Student: The target is an ImmA/IrrE family metallo-endopeptidase from an Aerophobetes bacterium: MNLKDLDAILKKVTSRFRIVYIDFNCPEFAPYRKRKIGGIVRFDERAIYFHRGLSEKEEKLTWLHEILSIYYYEEGILRHDDEIEKEARKLYDQLEVRSILKKYIDNLT

The starting design is a 72-residue minibinder: SEEERHEAWRKKLVQKLYEVIDYLKLNPDASEEEVREMGDEVEDDLVEEFDASEDELEEIRSLIEEFILKAR

Computed backbone of the complex, before any changes:
């Protein structure tokens, strides 16, 4: 995935999915918290949930992981979760990627 | 065409497998029996929707083994 595709994917995802920040300490999300999962996609709700307590770095990495997951789901491409995480970490290392993410995250408010 | 049918089959298969994977993130204590039943359900749904070949059925079982059962 390249930077041009990233912005397009972010635009598509944020227009089609609700973005919800919630404290994963609540009972419904407690299993994710125990596994240190900071984000989850619920396709039946068309929603992406993020843990409200994520650090700035964790938030961006989690956004990348979730948007890649949605992308591969919609493209019919099967990827192991650890491969998606590795791709997210490589993208995060690019300054321009972090800037694009900040734009979308900041515009939620 | 057969190529279009197979592409639709593959895309649907992958989407259903991701749905199982996402379920298991919520249910880390799911038994092997429950997980195998979910895999069987994916196979049944695809057979019902598509005219699956024997090779395609083996592909489902192989992907379930790799991405659902062994990934746990």
């Amino acid at each position: 995935m390249n930077l041009k595709d990233l912005d397009a994917i972010l635009k598509k995802v944020t227009s089609r999915f609700r973005i919800v920040y919630i404290d994963f300490n609540c009972p419904e999300f407690a299993p994710y918290r125990k596994r240190k999962i900071g984000g989850i996609v619920r396709f039946d709700e068309r929603a992406i949930y993020f843990h409200r307590g994520l650090s700035e770095k964790e938030e961006k990495l989690t956004w990348l992981h979730e948007i890649l997951s949605i992308y591969y789901y919609e493209e019919g491409i099967l990827r192991h979760d650890d491969e998606i995480e590795k791709e997210a970490r490589k993208l995060y290392d690019q300054l321009e990627v972090r800037s694009i993410l900040k734009k979308y995250i900041d515009n939620l408010t | 065409s057969e190529e279009e049918r197979h592409e639709a089959w593959r895309k649907k298969l992958v989407q259903k497998l991701y749905e199982v994977i996402d379920y298991l993130k919520l249910n880390p204590d799911a038994s092997e029996e429950e997980v195998r039943e979910m895999g069987d359900e994916v196979e049944d749904d695809l057979v019902e929707e598509f005219d699956a070949s024997e090779d395609e059925l083996e592909e489902i079982r192989s992907l379930i083994e790799e991405f659902i059962l062994k990934a746990r």

Where do they meet?

Tutor: Mainly around the target's loop from G76 to H80. On binder helix 1, V14, L17 and Y18 lie against target L78, Y18 hydrogen-bonds to the loop's backbone, and K25 forms a salt bridge with target D81. Helix 3 meets the same loop through L63, E66 and F67. All structures and binding changes here are computed, not measured in the lab.

Student: In helix 1, D22 grazes target V41, and L26 rests against target Y32. Is D22S+L26M deleterious to binding?

Tutor: No, it is predicted to be highly advantageous, and this mutant becomes the parent sequence. S22 hydrogen-bonds to the backbone of target V41 and touches F43, while M26 adds target I40 and R42 to its Y32 contact. Binder E19 also gains target F43 and Y73. A small, uncharged serine and a flexible methionine may let the helix settle against the target's strand, though their contributions can't be separated.

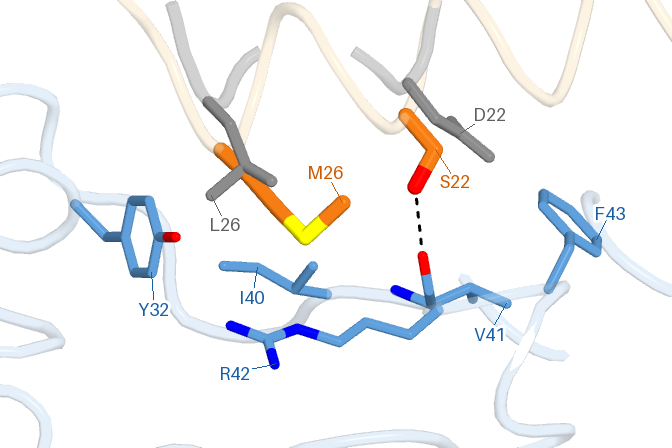
D22S+L26M near target Y32, I40, V41, R42 and F43, with old side chains gray, new ones orange and target residues blue. Dashes in these pictures mark polar contacts in a single prediction; the text goes by what most predictions agree on, which may be fewer bonds.

Student: V14 touches target G76, I77 and L78, S22 bonds to V41, and K25 pairs with D81. Good or bad for binding: V14I+S22F+K25E?

Tutor: Very bad, by prediction. I14 loses target I77, F22 touches F43 and Y73 but lacks the backbone bond, and the salt bridge to D81 disappears. Binder K11 and Q15 lose their bonds to the target's backbone too. Crowding and an acid placed near D81 are both plausible causes.

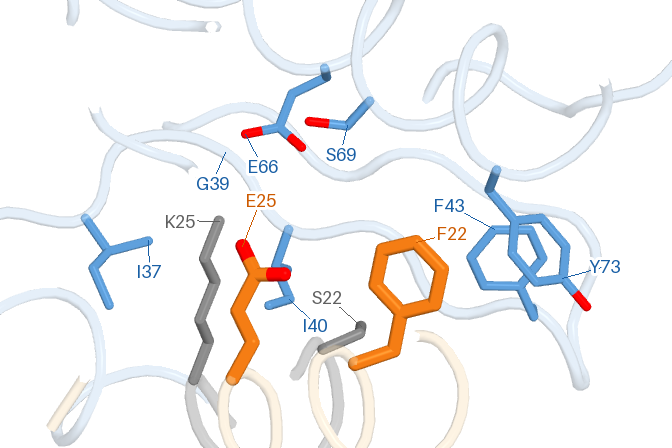
S22F and K25E with target I37, G39, I40, F43, E66, S69 and Y73.

Student: R10, in helix 1, has no steady contact with the target. How would you characterise the effect of R10Y?

Tutor: Favourable: predicted binding improves, and the parent sequence takes on Y10. The ring only brushes target G76 and L78. It may shelter the edge of that nonpolar patch, but such light contact explains little.

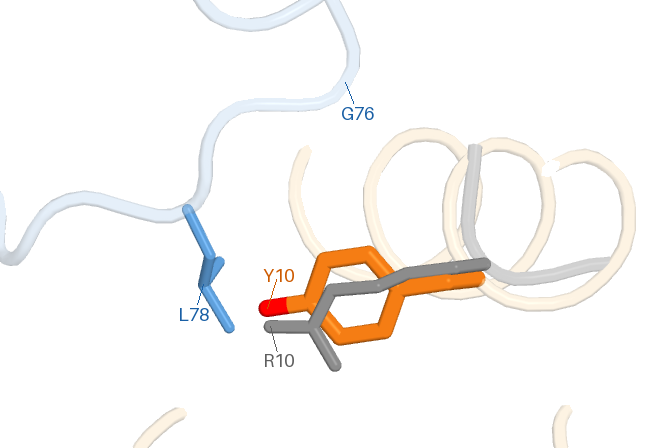
R10Y beside target G76 and L78.

Student: L17 and L63 both lean on target L78, from helices 1 and 3. Would L17E+L63Y be a step backward?

Tutor: Yes, predicted binding worsens sharply, and the binder can't be placed reliably, so its new contacts are unknown. A charge and a bulky ring probably suit the nonpolar space around target L78 poorly, and either could be responsible.

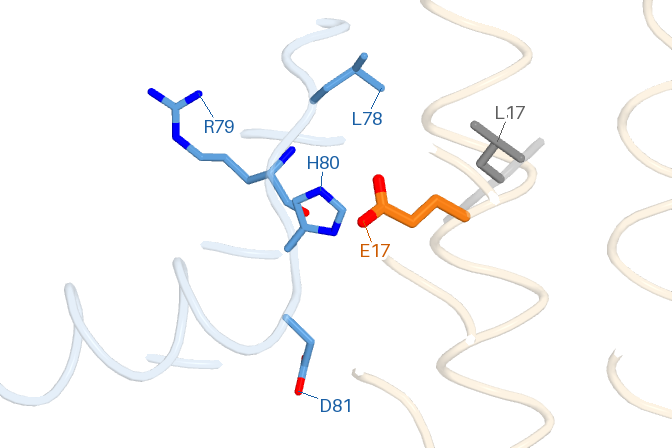
L17E with target L78, R79, H80 and D81.

Student: L17 touches target L78, E19 lies against F43 and hydrogen-bonds to Y73, and S22 bonds to V41. Is binding enhanced by L17M+E19S+S22D?

Tutor: No, it is predicted to be greatly diminished. Neither M17 nor S19 holds a steady contact, and D22 bonds to target Y32 instead of V41. Binder Y18 loses target Y72, and M26 loses I40 and R42. Helix 1 seems to sit less snugly, with no single substitution clearly to blame.

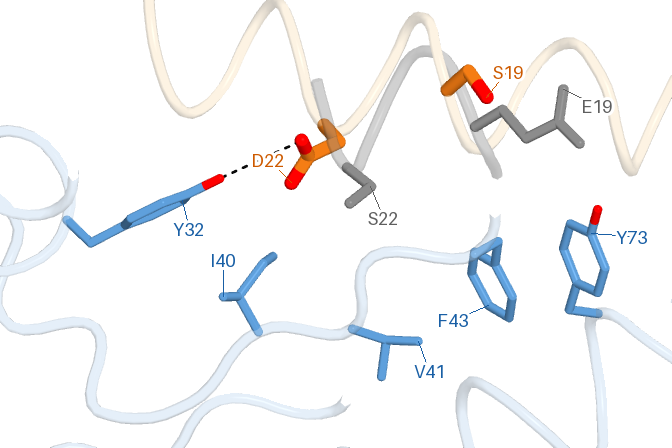
E19S and S22D with target Y32, I40, V41, F43 and Y73.

Student: Y18 sits among target F43, Y72, Y73 and L78, bonding to the backbone of I77 and R79. Is Y18H deleterious?

Tutor: Yes, severely so in the prediction. H18 keeps target Y72, Y73 and the I77 bond, but loses F43, L78 and the R79 bond. Binder K25 also slips off target I40. Histidine is shorter and more polar, so it apparently can't both fill the aromatic pocket and span the loop's backbone.

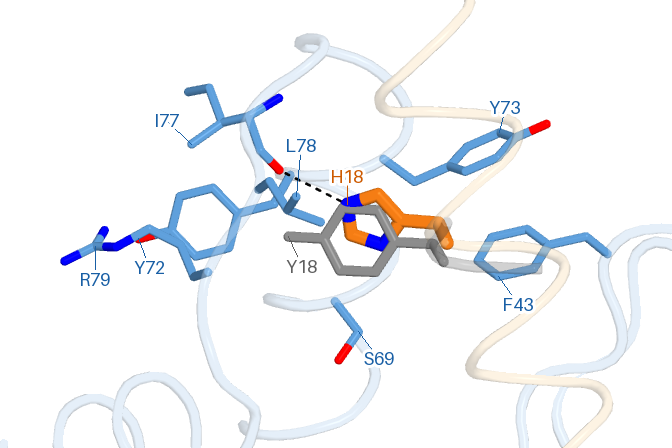
Y18H with target F43, S69, Y72, Y73, I77, L78 and R79.

Student: Q15 touches target Y73 and bonds to its backbone, Y18 occupies that pocket, and L63 meets target L78. Good or bad: Q15E+Y18S+L63I?

Tutor: The prediction is very bad, with no trustworthy arrangement of the complex. Serine would leave the pocket largely empty, and glutamate lacks glutamine's hydrogen-bond donor. The first idea fits the Y18H result, but this mutant isolates neither.

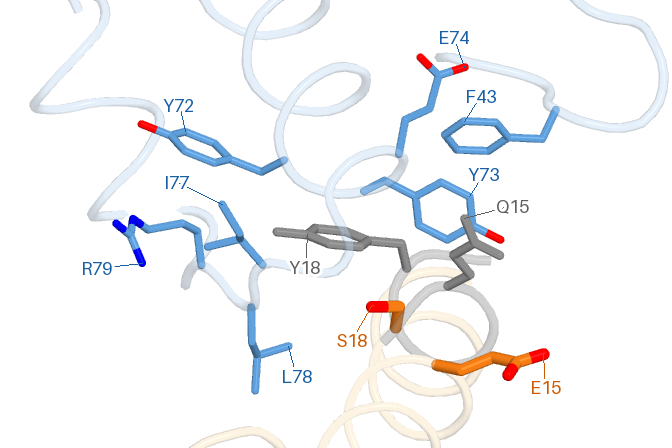
Q15E and Y18S with target F43, Y72, Y73, E74, I77, L78 and R79.

Student: S22 bonds to the backbone of target V41 and touches F43. What is the effect of S22Y alone?

Tutor: Unfavourable: predicted binding suffers. Y22 lies against target V41, F43 and S69 and hydrogen-bonds to the target's E66 and S69. Yet the backbone bond is gone, and binder Y18 and E19 both lose target F43. The large ring seems to make its own contacts at its neighbours' expense.

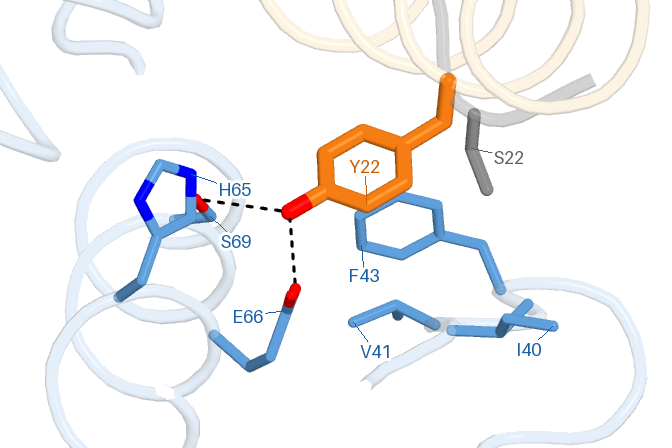
S22Y with target I40, V41, F43, H65, E66 and S69.

Student: P28, in the loop after helix 1, touches target P31 and R35. The binder's E66, on helix 3, rests against target H80 and hydrogen-bonds to it. Would P28Y+E66L be a step backward?

Tutor: Yes, a long one, as modelled. Y28 keeps proline's partners, and L66 still touches target H80 but cannot hydrogen-bond to it. Binder M26 loses target I40. The missing bond may matter, as may the loss of proline's rigidity.

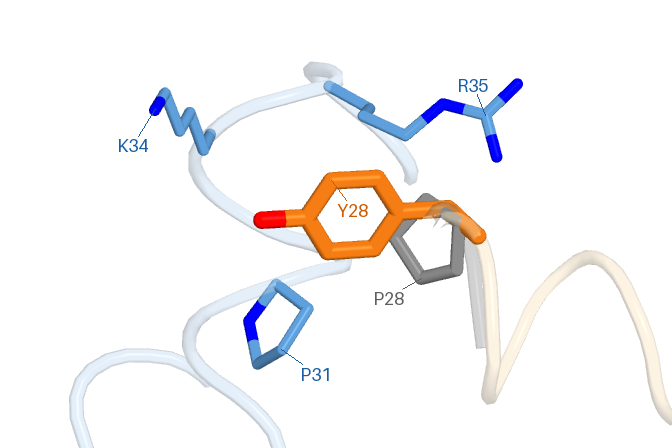
P28Y with target P31, K34 and R35.

Student: W9 in helix 1 and D51 in a loop have no steady target contacts, while F67 on helix 3 covers target L78, R79 and H80. Is binding enhanced by W9F+D51N+F67Y?

Tutor: Yes, the prediction improves, and all three substitutions join the parent sequence. F9 and N51 stay off the target, Y67 keeps the same partners, and binder Y18 gains target I77. Tyrosine preserves the aromatic cover over the loop, but the contacts don't reveal which substitution helps.

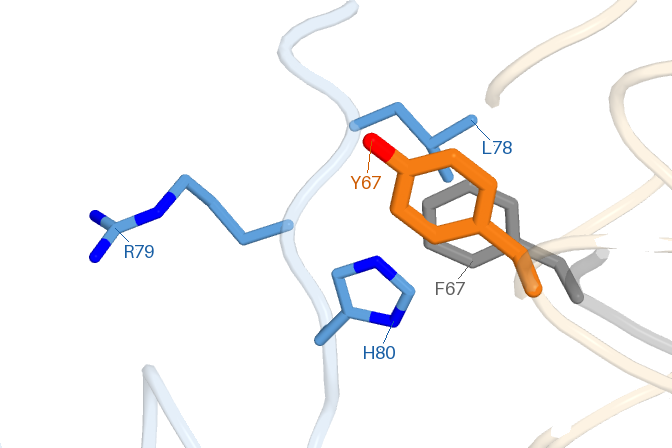
F67Y with target L78, R79 and H80.

Student: S53 lies in a binder loop, clear of the target. Is S53T deleterious?

Tutor: No, it is predicted to be neutral, so S53 stays. Threonine makes no steady contact either, as one might expect of a conservative change away from the site.

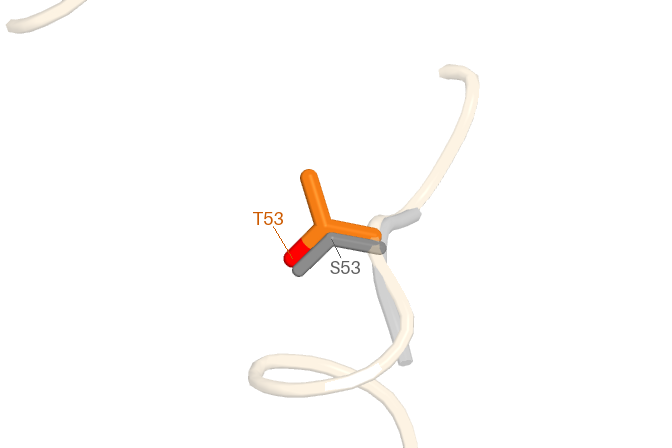
S53T, with no target residue close enough to draw.

Student: Y18 now touches target I77 as well as the rest of its pocket, and binder E66 still bonds to target H80. Good or bad: Y18H+E66L?

Tutor: Very bad in the prediction, which yields no dependable binding position. Y18H is already costly alone in an earlier parent sequence, so this says little about E66L itself.

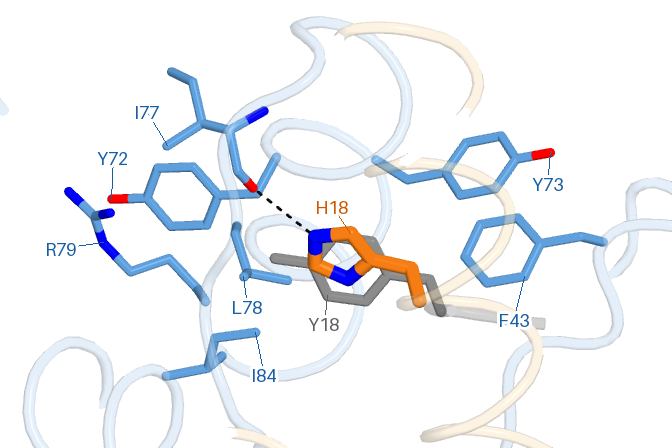
Y18H with target F43, Y72, Y73, I77, L78, R79 and I84.

Student: Neither H6 in helix 1 nor E41 in helix 2 steadily touches the target. How would you characterise H6R+E41R?

Tutor: Neutral: predicted binding is about the same, and the parent sequence stands. Neither arginine engages the target, which probably explains why the added positive charge matters little. Binder Y18 loses target I77 without evident cost.

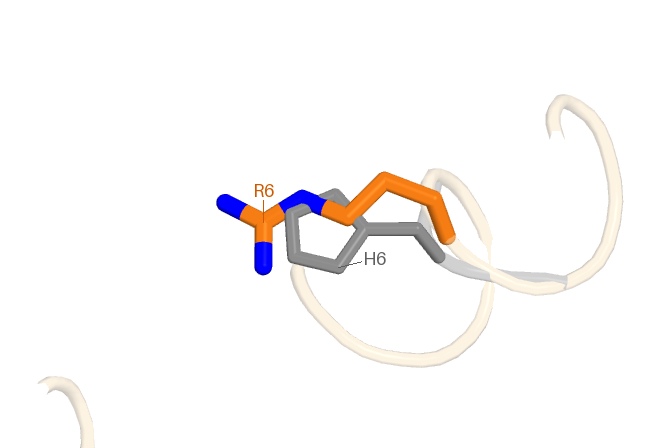
H6R, with no target residue near enough to show.

Student: E7 in helix 1, and D55 and L57 in helix 3, are also off the interface. Would E7A+D55E+L57I be a step backward?

Tutor: No, by prediction it is more like standing still, and none is kept. The new side chains stay off the target. Binder Y18 again loses target I77, suggesting that this side-chain contact is dispensable.

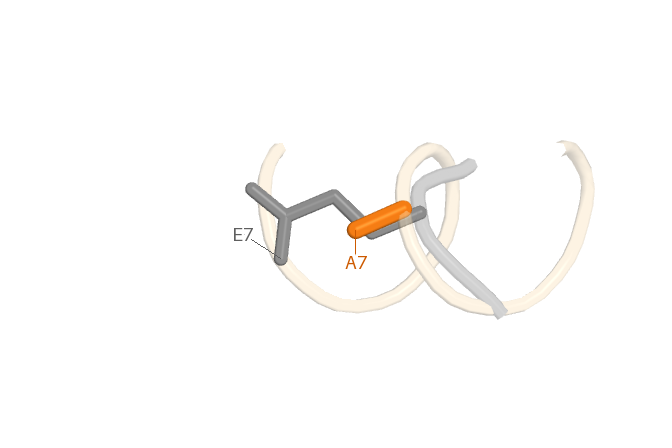
E7A, with no target residue within drawing range.

Student: S22 holds target V41 and F43, while P28 has no steady contact in the current parent sequence. Is binding enhanced by S22R+P28S?

Tutor: No, predicted binding falls steeply, and the binder shifts. R22 reaches target I37, G39, I40 and H65 and forms salt bridges with the target's E66 and D81, while S28 bonds to target R35. But binder K11 and Q15 lose their bonds to the backbone of target E74 and Y73. The long arginine may win its partners by dislodging helix 1, though the lost proline could contribute.

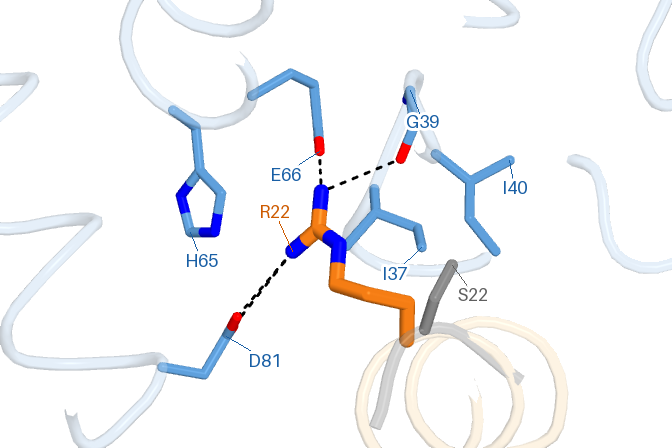
S22R, with the old binder overlaid on the new pose, near target I37, G39, I40, H65, E66 and D81.

Student: K25 touches target I40 and pairs with D81, L63 meets L78, and Y67 covers L78 to H80. Is K25Q+L63F+Y67H deleterious?

Tutor: Yes, strongly so in the prediction, and the binder's placement becomes uncertain. Glutamine cannot form the salt bridge, phenylalanine may crowd target L78, and histidine offers a smaller ring. Any of these could be the cause.

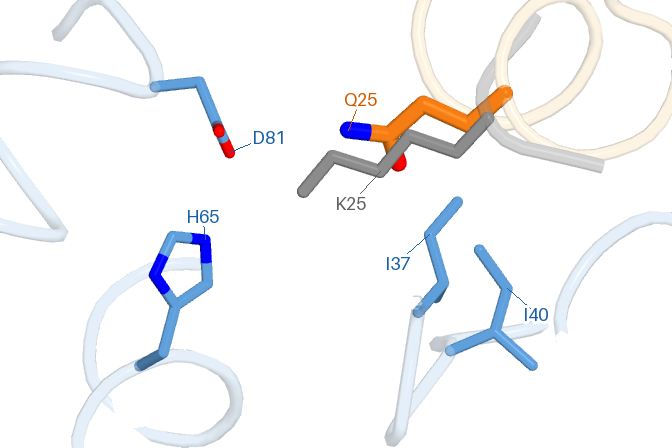
K25Q with target I37, I40, H65 and D81.

Student: Which design comes out best overall?

Tutor: The one carrying W9F+R10Y+D22S+L26M+D51N+F67Y, predicted to bind far better than the start, with a confidently modelled interface: SEEERHEAFYKKLVQKLYEVISYLKMNPDASEEEVREMGDEVEDDLVEEFNASEDELEEIRSLIEEYILKAR

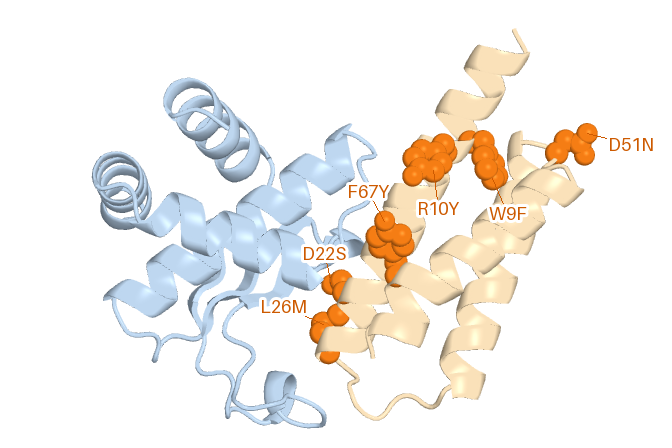
The final complex, with the target pale blue, the binder pale orange and side chains that differ from the start as orange spheres.

Student: So what does this target want from a binder?

Tutor: The predictions favour tyrosine at binder position 18, filling the aromatic pocket and bonding to the backbone of target I77 and R79, and a small serine at 22, bonding to V41. Tyrosine at 10 also helps. These positions are supported by single substitutions.

From combined mutants and contacts, the predictions also favour aliphatic V14, L17 and L63 around target L78, an aromatic ring at 67, and flexible M26 against target I40 and R42. Polar partners complete the interface: K11, Q15 and E19 for target Y73 and E74, K25 for target D81, and binder E66 for target H80.

They argue against shrinking Y18 or putting bulk or charge at 22 and, less directly, against removing the positive charge at 25 or placing charge or extra bulk around target L78. New contacts appear to be a poor trade when they displace the existing bonds to the target's backbone.